User: The target is a PTS EIIB type-3 domain-containing protein from Lactobacillales: MKKALIICAGGMSSSVIAKKTTEYLQGKGQEIELDATSASQGATTIAKDEYDLYLVSPQTKMYFANLEKAANKTNKPIVNIPPQAYVPIPMGIEKMGKLVEENI

The starting design is an antibody Fv: VH: EVQLVQSGAEVKKPGASVKVSCKASGYTFTFDNDHWVRQAPGQGLEWIGYINPYYRYKTYRRKFQGRVTMTADTSTSTVYMELSSLRSEDTAVYYCARTYGDTSYLLYWGQGTLVTVSS VL: DVQVTQSPSSLSASVGDRVTITCRSSQSLKYPDGINSRSWYLHKPGKAPQLLIYEVSNRASGVPDRFSGSGSGTDFTLTISSLQPEDFATYYCQQAIDGEITFGQGTKVEIK

Co-folded model of the target and the binder:
Amino acid sequence: MKKALIICAGGMSSSVIAKKTTEYLQGKGQEIELDATSASQGATTIAKDEYDLYLVSPQTKMYFANLEKAANKTNKPIVNIPPQAYVPIPMGIEKMGKLVEENI
Amino acid sequence: EVQLVQSGAEVKKPGASVKVSCKASGYTFTFDNDHWVRQAPGQGLEWIGYINPYYRYKTYRRKFQGRVTMTADTSTSTVYMELSSLRSEDTAVYYCARTYGDTSYLLYWGQGTLVTVSS
Amino acid sequence: DVQVTQSPSSLSASVGDRVTITCRSSQSLKYPDGINSRSWYLHKPGKAPQLLIYEVSNRASGVPDRFSGSGSGTDFTLTISSLQPEDFATYYCQQAIDGEITFGQGTKVEIK
Repeated sequence: MKKALIICAGGMSSSVIAKKTTEYLQGKGQEIELDATSASQGATTIAKDEYDLYLVSPQTKMYFANLEKAANKTNKPIVNIPPQAYVPIPMGIEKMGKLVEENI
Repeated sequence: EVQLVQSGAEVKKPGASVKVSCKASGYTFTFDNDHWVRQAPGQGLEWIGYINPYYRYKTYRRKFQGRVTMTADTSTSTVYMELSSLRSEDTAVYYCARTYGDTSYLLYWGQGTLVTVSS
Repeated sequence: DVQVTQSPSSLSASVGDRVTITCRSSQSLKYPDGINSRSWYLHKPGKAPQLLIYEVSNRASGVPDRFSGSGSGTDFTLTISSLQPEDFATYYCQQAIDGEITFGQGTKVEIK
């Protein structure tokens, strides 16, 4: 089971997106699970090296450079989430799923 | 720096509907959410739901599913909460509140709107 | 539904007292506490609620340092280290799980 982590502002949308994207990917036969954490916990969580991909929400984009430094120390990919993928509707979940498949 | 201004008090009869508005001034981000919270006399705070006014996605507390509708007009920076099939138990002060981004904490609050349901 | 139980429902205290209010969730956070969706509000009659603490332990802007929050697992607390006259109010905890918000029942802090 591979794991990806959404780094977000505080989680009203991110927990739903993580759950629905997990269901979408597993429904396609991918063994991938998504979790979410806040940007304030981001670097600390990355340092634990428990994930295979990091995804930075649009509203926490300003933290990307610092989070990238942490991810590079563990040699794990980190990408920004485009705004259209960070919307908890079917089209957004599909875009999020593709982003994960392309980068994990 | 964000200010939320709500519509005025309403008096309604049981079975009617009420539509409360909440107009924002100040900066708006596409991921800010507008929540509605009420407080009945002598009771605590009760969350009703939220809308993202830009993408128009919504979540309602299950208790209100089927009776509440939230809408947004981004051209006027206004969100609306409509509650139908009113009962006396719906008498409350209704607050709108805005988050910073998709956070769960309610940073900016409107002044409140008293809705009275009486026969 | 996930529930949160707030205690005590009321308390009487004097200026200068240390006050602790506790909330307990029926559900623990599953992952590293990365969705820290636990907050505290102050509410006075005739005014809108005011955010005091967000993400368990962060003070909102303008909130005095006598207010602090802590918690882990299912439990989270608000502490007022030295109660001031303006602190007599009703306090609410709040959590969010699975995109839904729940408030505690409230704690009325009254002058002794």

How does it sit on the target?

Expert: All structures and binding effects here are computational predictions, with no experimental measurements behind them. Numbering is sequential along each chain.

Heavy-chain Tyr50 and Ser104 and light-chain Ile101 gather around target Met12. Heavy-chain Asp102 hydrogen-bonds to target Tyr86 and, backbone to backbone, to Met12, while heavy-chain Thr103 rests on target Ala9 and Gly10. Heavy-chain Phe31, Tyr55 and Tyr57 cover a largely nonpolar target patch including Pro58, Pro83, Tyr86, Val87 and Pro88. Light-chain Tyr31 and Gly34 meet target Asp35 and Ser38, respectively.

User: Is it true that valine in place of heavy-chain Tyr55 and phenylalanine in place of heavy-chain Tyr57 would leave binding unaffected?

Expert: No, predicted binding drops sharply. Both tyrosines lie against target Val87, and heavy-chain Tyr57 also hydrogen-bonds to target Ser13. The variant has no reliable pose, but a shorter side chain and a missing hydroxyl could weaken those contacts.

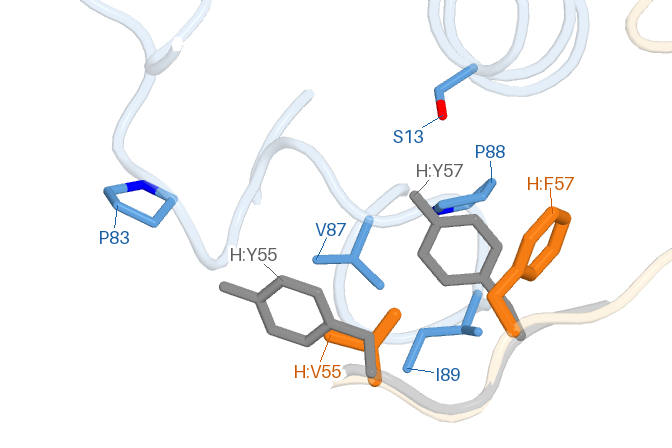
Heavy-chain Val55 and Phe57 overlaid on the earlier pose near target Ser13 and Val87, with old side chains gray, new ones orange and target residues blue. In every panel, a dashed line is a polar contact in that particular model; the discussion ignores those that don't recur across predictions.

User: With phenylalanine in place of heavy-chain Tyr55, glycine in place of heavy-chain Ser104 and lysine in place of light-chain Pro32, would binding suffer?

Expert: Yes, it is predicted to suffer. The original residues meet target Val87, Met12 and, faintly, Tyr51. The new contacts are uncertain, though adding glycine and removing proline may loosen the loops.

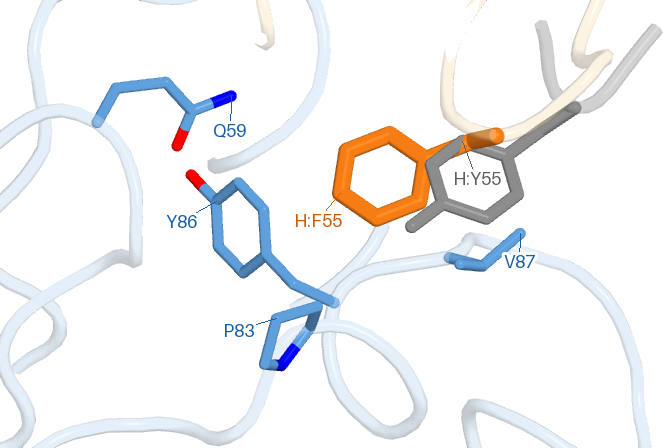
Phenylalanine in place of heavy-chain Tyr55, with target Tyr86 and Val87.

User: Are valine in place of heavy-chain Phe31 and tyrosine in place of light-chain Gly99 bad news?

Expert: Yes, modelled binding suffers badly. The phenylalanine spans target Pro58, Gln59, Pro83 and Tyr86, and the glycine skims target Met12. Lost coverage or added crowding could be responsible, but no dependable pose emerges.

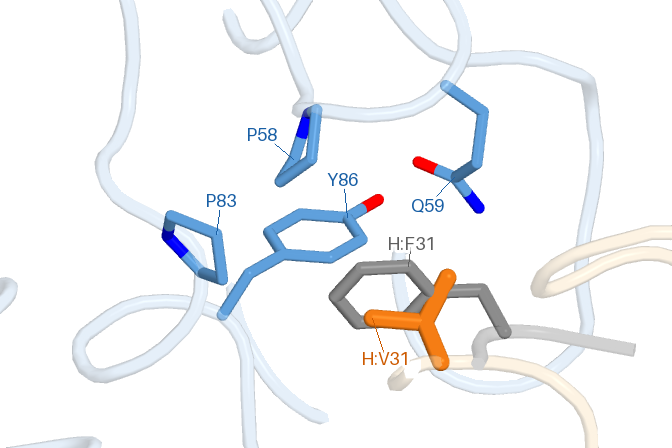
Valine in place of heavy-chain Phe31, with target Pro58, Pro83 and Tyr86.

User: Are heavy-chain methionine, aspartate and histidine in place of Tyr55, Tyr57 and Asp102 harmful or helpful?

Expert: Very harmful, the predictions suggest. This trial removes both rings from target Val87 and the aspartate that bonds to target Tyr86. Where the replacements settle is unclear.

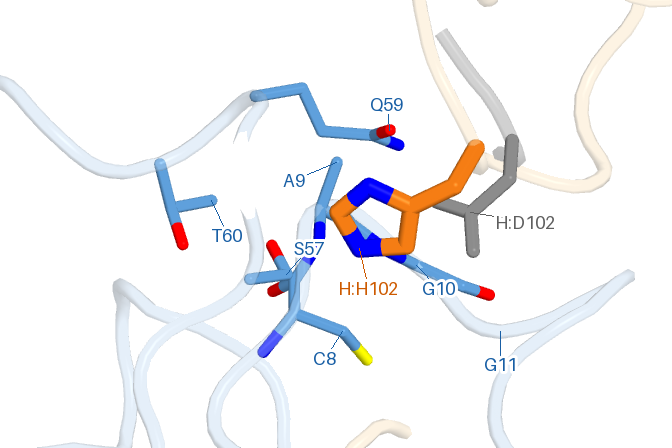
Heavy-chain His102 overlaid on the earlier pose, with target Gly10, Gly11 and Gln59.

User: Would binding be unaffected by arginine in place of heavy-chain Tyr50, aspartate in place of heavy-chain Gly101 and valine in place of light-chain Ile35?

Expert: No, computed binding falls steeply. The tyrosine presses on target Met12, while the glycine grazes target Gln59 and the isoleucine the region around target Gly10. The variant cannot be placed confidently; charge beside the nonpolar methionine is one possible cost.

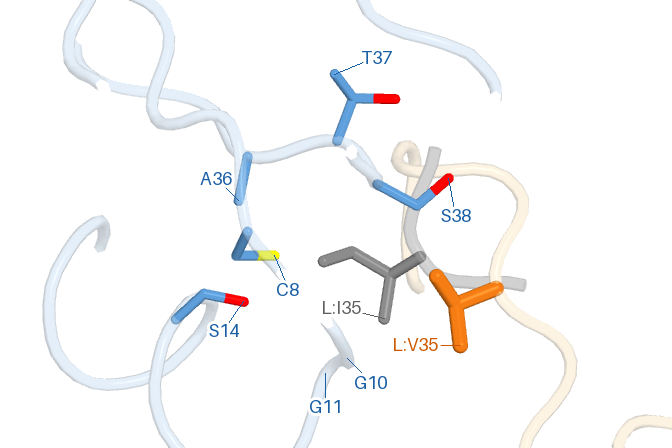
Valine in place of light-chain Ile35, with target Cys8, Gly10 and Thr37.

User: If glycine were put in place of heavy-chain Asn33 and glutamate in place of light-chain Ala96, would binding suffer?

Expert: Yes, a large loss is predicted. The originals only brush target Ser13 and Met12, respectively, and the new pose is uncertain, so the contacts do not explain it.

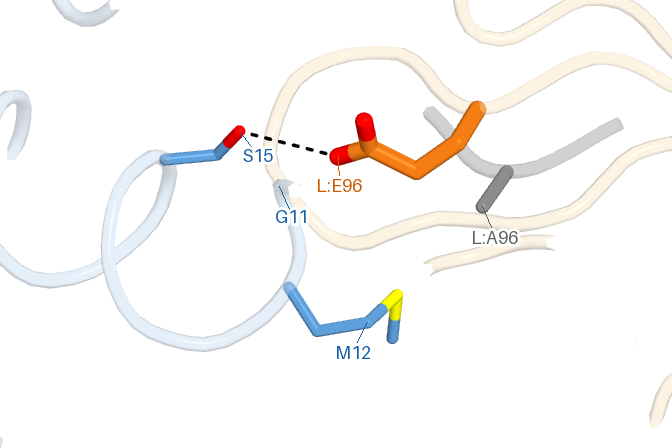
Glutamate in place of light-chain Ala96, with target Gly11, Met12 and Ser15.

User: Is proline in place of heavy-chain Tyr57, with aspartate in place of light-chain Asn36, bad news?

Expert: Yes, expected binding is far weaker, with no trustworthy pose. The asparagine hardly reaches target Gln41, but the tyrosine bonds to target Ser13 and covers Val87 and Pro88, which proline probably cannot reproduce.

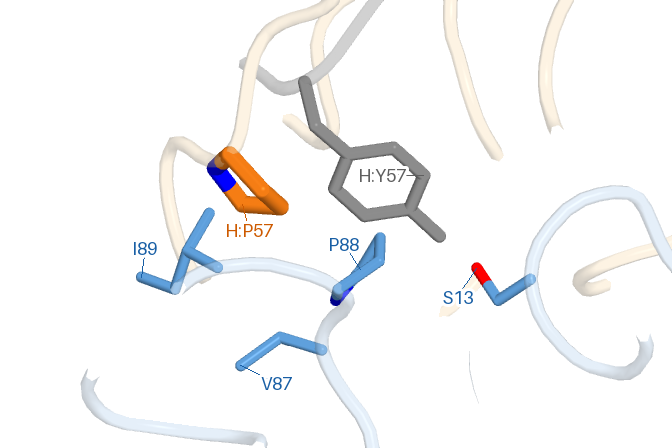
Proline in place of heavy-chain Tyr57, with target Ser13, Val87 and Pro88.

User: Is arginine in place of heavy-chain Tyr57, with glutamate and threonine in place of light-chain Pro32 and Ile35, harmful or helpful?

Expert: Strongly harmful, as modelled. A charged side chain replaces the ring on target Val87 and Pro88, and two lightly contacting residues become more polar. Nonpolar packing may be lost, though the new arrangement is unresolved.

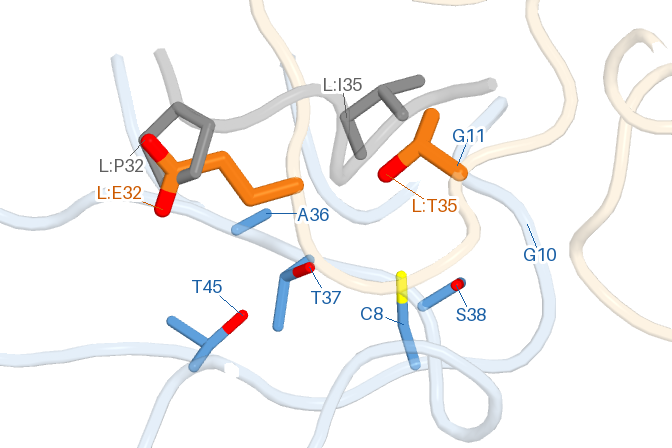
Light-chain Thr35 and Glu32 overlaid on the earlier pose, with target Cys8, Thr37 and Thr45.

User: Is it true that heavy-chain leucine, tyrosine and serine in place of Phe31, Asp102 and Thr103 would leave binding unchanged?

Expert: No, predicted binding drops greatly. The originals engage target Pro58, Tyr86 and the loop around Gly10 and Met12. Tyrosine may be too bulky for the aspartate's site, but no reliable pose confirms this.

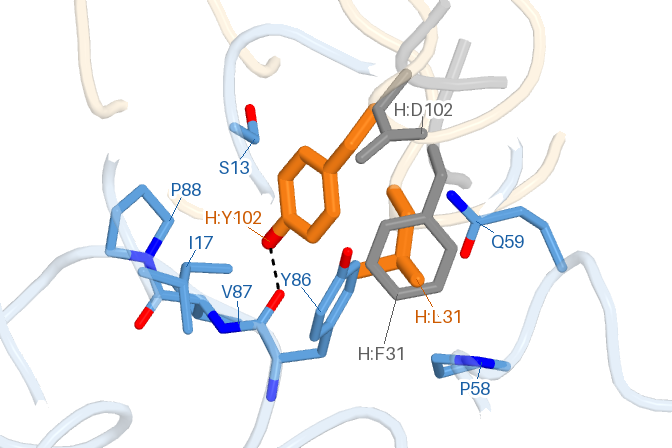
Heavy-chain Tyr102 and Leu31, with target Ser13, Pro58 and Tyr86.

User: With leucine in place of heavy-chain Tyr57, and leucine and tyrosine in place of light-chain Asp98 and Glu100, would binding suffer?

Expert: Yes, computed binding suffers severely, and the pose is uncertain. The two acids only skim target Met12, Ser15 and Val16. Leucine lacks the tyrosine's ring and its hydroxyl for target Ser13, so nonpolar character alone may be insufficient there.

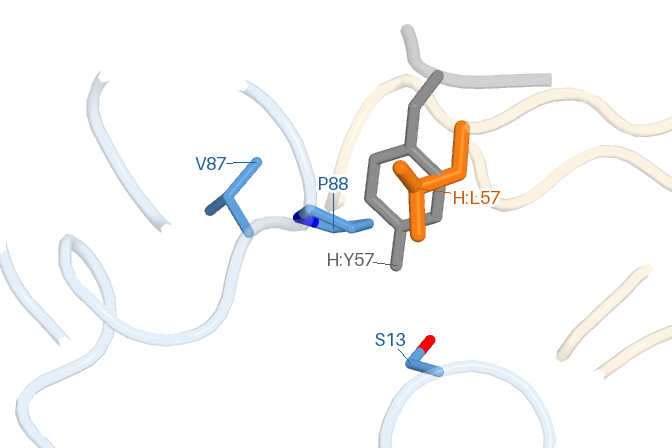
Leucine in place of heavy-chain Tyr57, with target Ser13, Val87 and Pro88.

User: Are methionine in place of heavy-chain Tyr50 and tyrosine in place of heavy-chain Thr103 bad news?

Expert: Yes, predicted binding weakens, and the starting design remains the running best. One ring leaves target Met12, while another replaces a small residue against target Ala9 and Gly10. Poorer fit is plausible, although the new contacts are unknown.

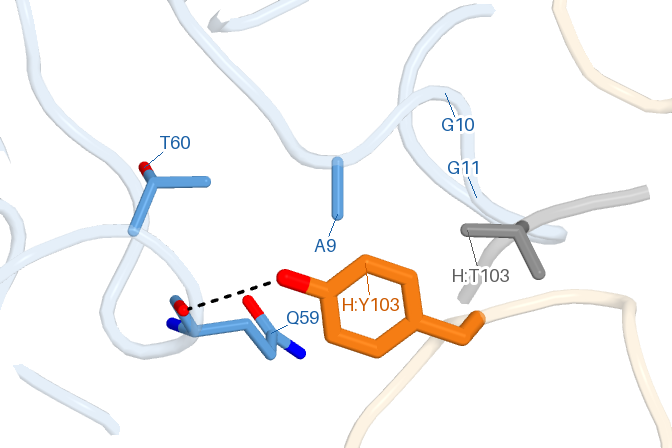
Tyrosine in place of heavy-chain Thr103, with target Ala9, Gly10 and Gln59.

User: Are tyrosine in place of light-chain Asp33 and asparagine in place of light-chain Ala96 harmful or helpful?

Expert: Helpful, according to the predictions, and both enter the running best. Where alanine only brushes target Met12, asparagine hydrogen-bonds to the backbone of target Gly10 and Gly11. Light-chain position 33 stays peripheral, shifting from target Gln41 toward Asp35, Ala36 and Thr37.

Heavy-chain His35 gains contact with target Met12, and heavy-chain Asp102 now bonds to that methionine's backbone through its side chain. Heavy-chain Thr103 and Ser104 lose their packing on target Gly10 and Met12, respectively. An amide suits the accessible backbone of a glycine loop, but neither substitution is tested alone.

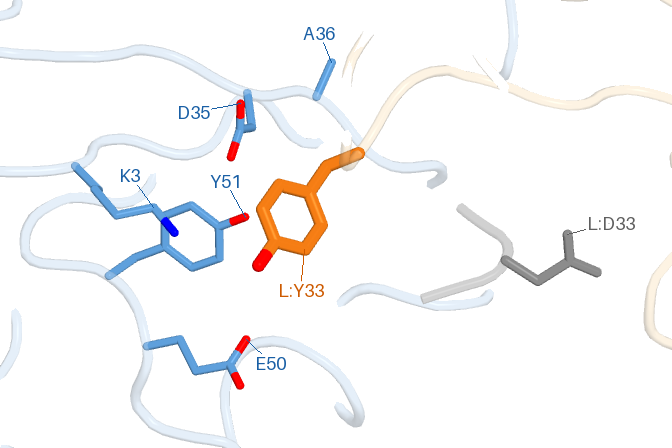
Tyrosine in place of light-chain Asp33 near target Asp35 and Ala36, with the old binder overlaid on the new pose.

User: Would glutamate and leucine in place of heavy-chain Thr30 and Phe31, with valine in place of light-chain Glu100, leave binding unaffected?

Expert: No, predicted binding rises, and all three join the running best. Glutamate rests on target Pro83, where threonine has no steady contact. Leucine reaches target Pro58, Pro83 and Tyr86, whereas phenylalanine in the preceding design covers only Pro83. Valine, like its predecessor, just grazes target Met12.

Heavy-chain Phe29 also gains target Pro83, while light-chain Tyr31 leaves target Asp35. Fuller coverage of the prolines may explain the gain. The same leucine appears in an earlier losing trial, so its context seems to matter.

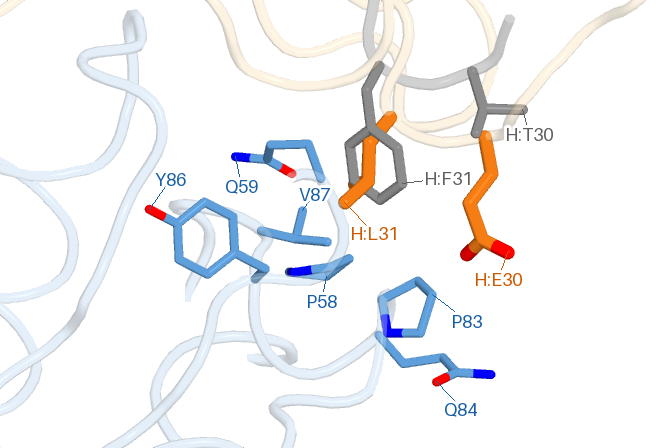
Heavy-chain Leu31 and Glu30, with target Pro58, Pro83 and Tyr86.

User: With tryptophan and isoleucine in place of heavy-chain Phe29 and Asp102, and arginine in place of light-chain Tyr33, would binding suffer?

Expert: Yes, modelled binding suffers greatly. Isoleucine keeps a backbone bond to target Gln59 but loses aspartate's bonds to the backbone of target Met12 and Ser13. Hydrogen bonds to target Gly10 also disappear, and tryptophan sits on target Pro58 and Gln59 instead of Pro83. Arginine gains a salt bridge with target Asp35 but approaches the like-charged target Lys3. The lost loop bonds plausibly outweigh that bridge.

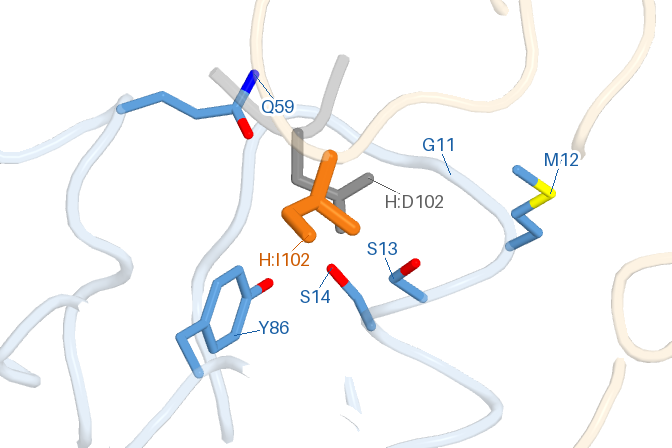
Isoleucine in place of heavy-chain Asp102, with target Met12, Ser13 and Gln59.

User: Are leucine and glutamine in place of heavy-chain Tyr50 and Tyr57, with glutamate in place of light-chain Tyr33, bad news?

Expert: Yes, expected binding falls far below the running best. The heavy-chain rings cover target Met12 and Val87 through Ile89, while the light-chain ring scarcely meets target Leu34. Lost aromatic packing is a reasonable guess, without a dependable pose.

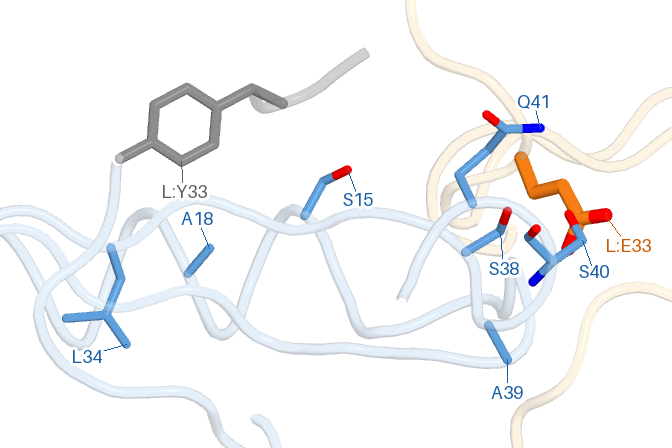
Light-chain Glu33 overlaid on the earlier pose, with target Leu34, Ser38 and Gln41.

User: Are leucine in place of heavy-chain Tyr50 and glutamate in place of heavy-chain Ser104 harmful or helpful?

Expert: Very harmful, by prediction. Glutamate trades serine's bond to the target Gly10 backbone for bonds to target Ser13 and contact with Met12. However, leucine loses tyrosine's hold on that methionine, and heavy-chain His35 and Trp47 lose theirs too. The new bonds apparently cannot make up for the disrupted pocket.

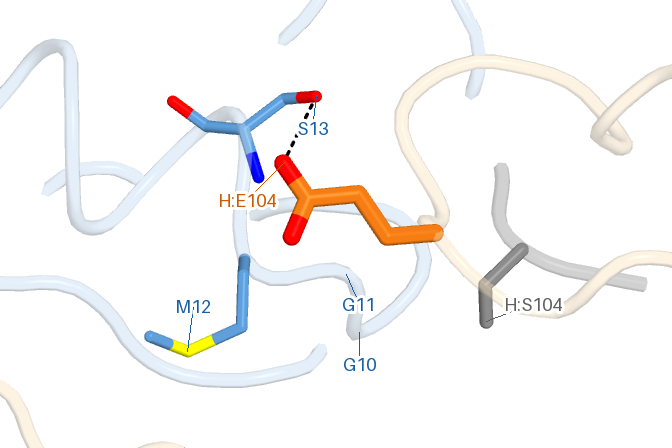
Glutamate in place of heavy-chain Ser104, with target Gly10, Met12 and Ser13.

User: Is it true that glutamate in place of heavy-chain Tyr55 and glycine in place of heavy-chain Ser104 would make no difference?

Expert: No, computed binding drops sharply. The tyrosine lies on target Val87 and Met91, probably poor partners for a carboxylate, and glycine lacks serine's hydroxyl for target Gly10. The variant's placement is uncertain.

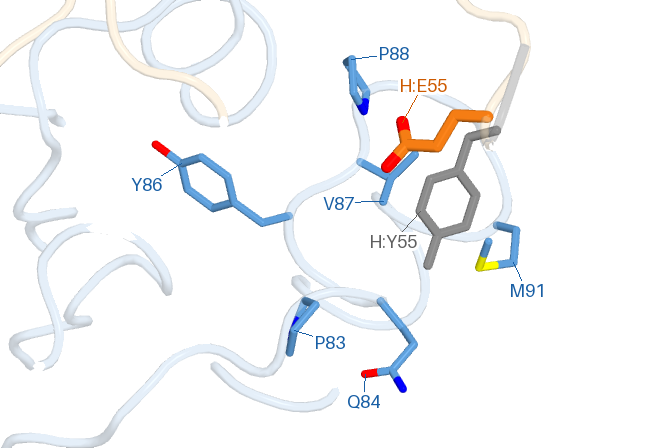
Heavy-chain Glu55 overlaid on the earlier pose, with target Val87 and Met91.

User: With phenylalanine and aspartate in place of heavy-chain Asn33 and Tyr50, and alanine in place of light-chain Gly99, would binding suffer?

Expert: Yes, predicted binding declines. Phenylalanine and alanine turn glancing contacts with target Met12 into packing, but aspartate hardly reaches it and heavy-chain Trp47 loses it. Heavy-chain Phe29 and Tyr57 also leave target Pro83 and Val87, respectively. The added packing may compensate only partly.

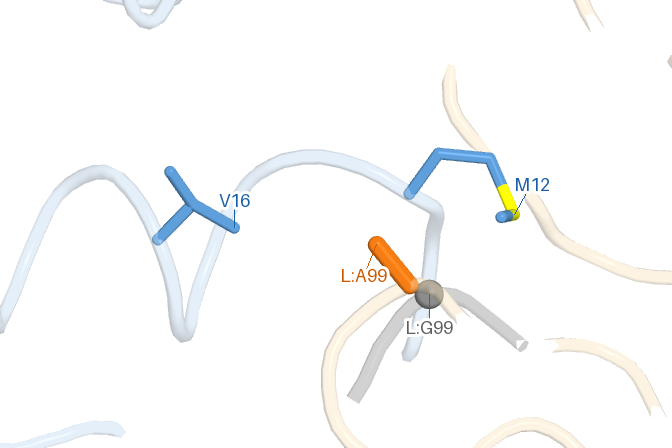
Alanine in place of light-chain Gly99, with target Met12 and Val16.

User: Which design is best overall?

Expert: It carries heavy-chain Glu30 and Leu31 with light-chain Tyr33, Asn96 and Val100. Its predicted binding is far better than the starting design's, with moderate confidence in the interface.

Its sequence is: VH: EVQLVQSGAEVKKPGASVKVSCKASGYTFELDNDHWVRQAPGQGLEWIGYINPYYRYKTYRRKFQGRVTMTADTSTSTVYMELSSLRSEDTAVYYCARTYGDTSYLLYWGQGTLVTVSS VL: DVQVTQSPSSLSASVGDRVTITCRSSQSLKYPYGINSRSWYLHKPGKAPQLLIYEVSNRASGVPDRFSGSGSGTDFTLTISSLQPEDFATYYCQQNIDGVITFGQGTKVEIK

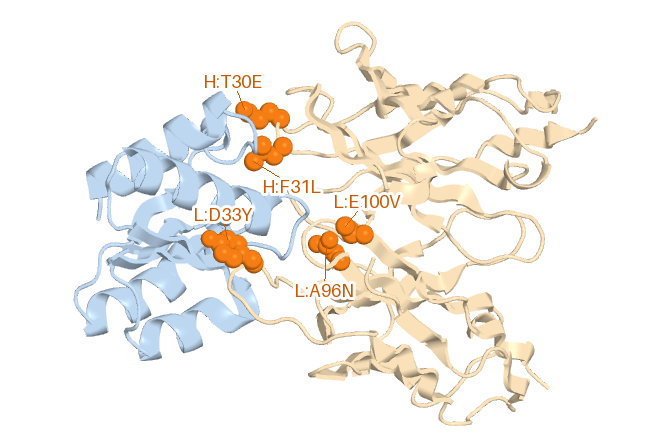
The final complex, with the target pale blue, the binder pale orange and side chains that differ from the start as orange spheres.

User: What does this target want from a binder?

Expert: The predictions favor an aromatic and nonpolar pocket for target Met12, formed by heavy-chain His35, Trp47 and Tyr50 and light-chain Ile101. For the target backbone from Gly10 to Ser13, they favor compact hydrogen-bonding side chains: heavy-chain Asp102 and Ser104 and light-chain Asn96. Nearby, light-chain Ile35 adds packing and light-chain Asp98 bonds to target Ser15.

They also favor close packing over target Pro58, Pro83 and Tyr86 from heavy-chain Phe29, Glu30 and Leu31, and tyrosines at heavy-chain 55 and 57 against target Val87 and its neighbors.

Every trial replacing heavy-chain Tyr50, Tyr55, Tyr57, Asp102 or Ser104 fares worse, though substitutions always come in groups, so individual roles remain inferences. The predictions argue against shrinking those rings, exchanging them for charges, or giving up the methionine pocket and loop hydrogen bonds for new polar contacts elsewhere.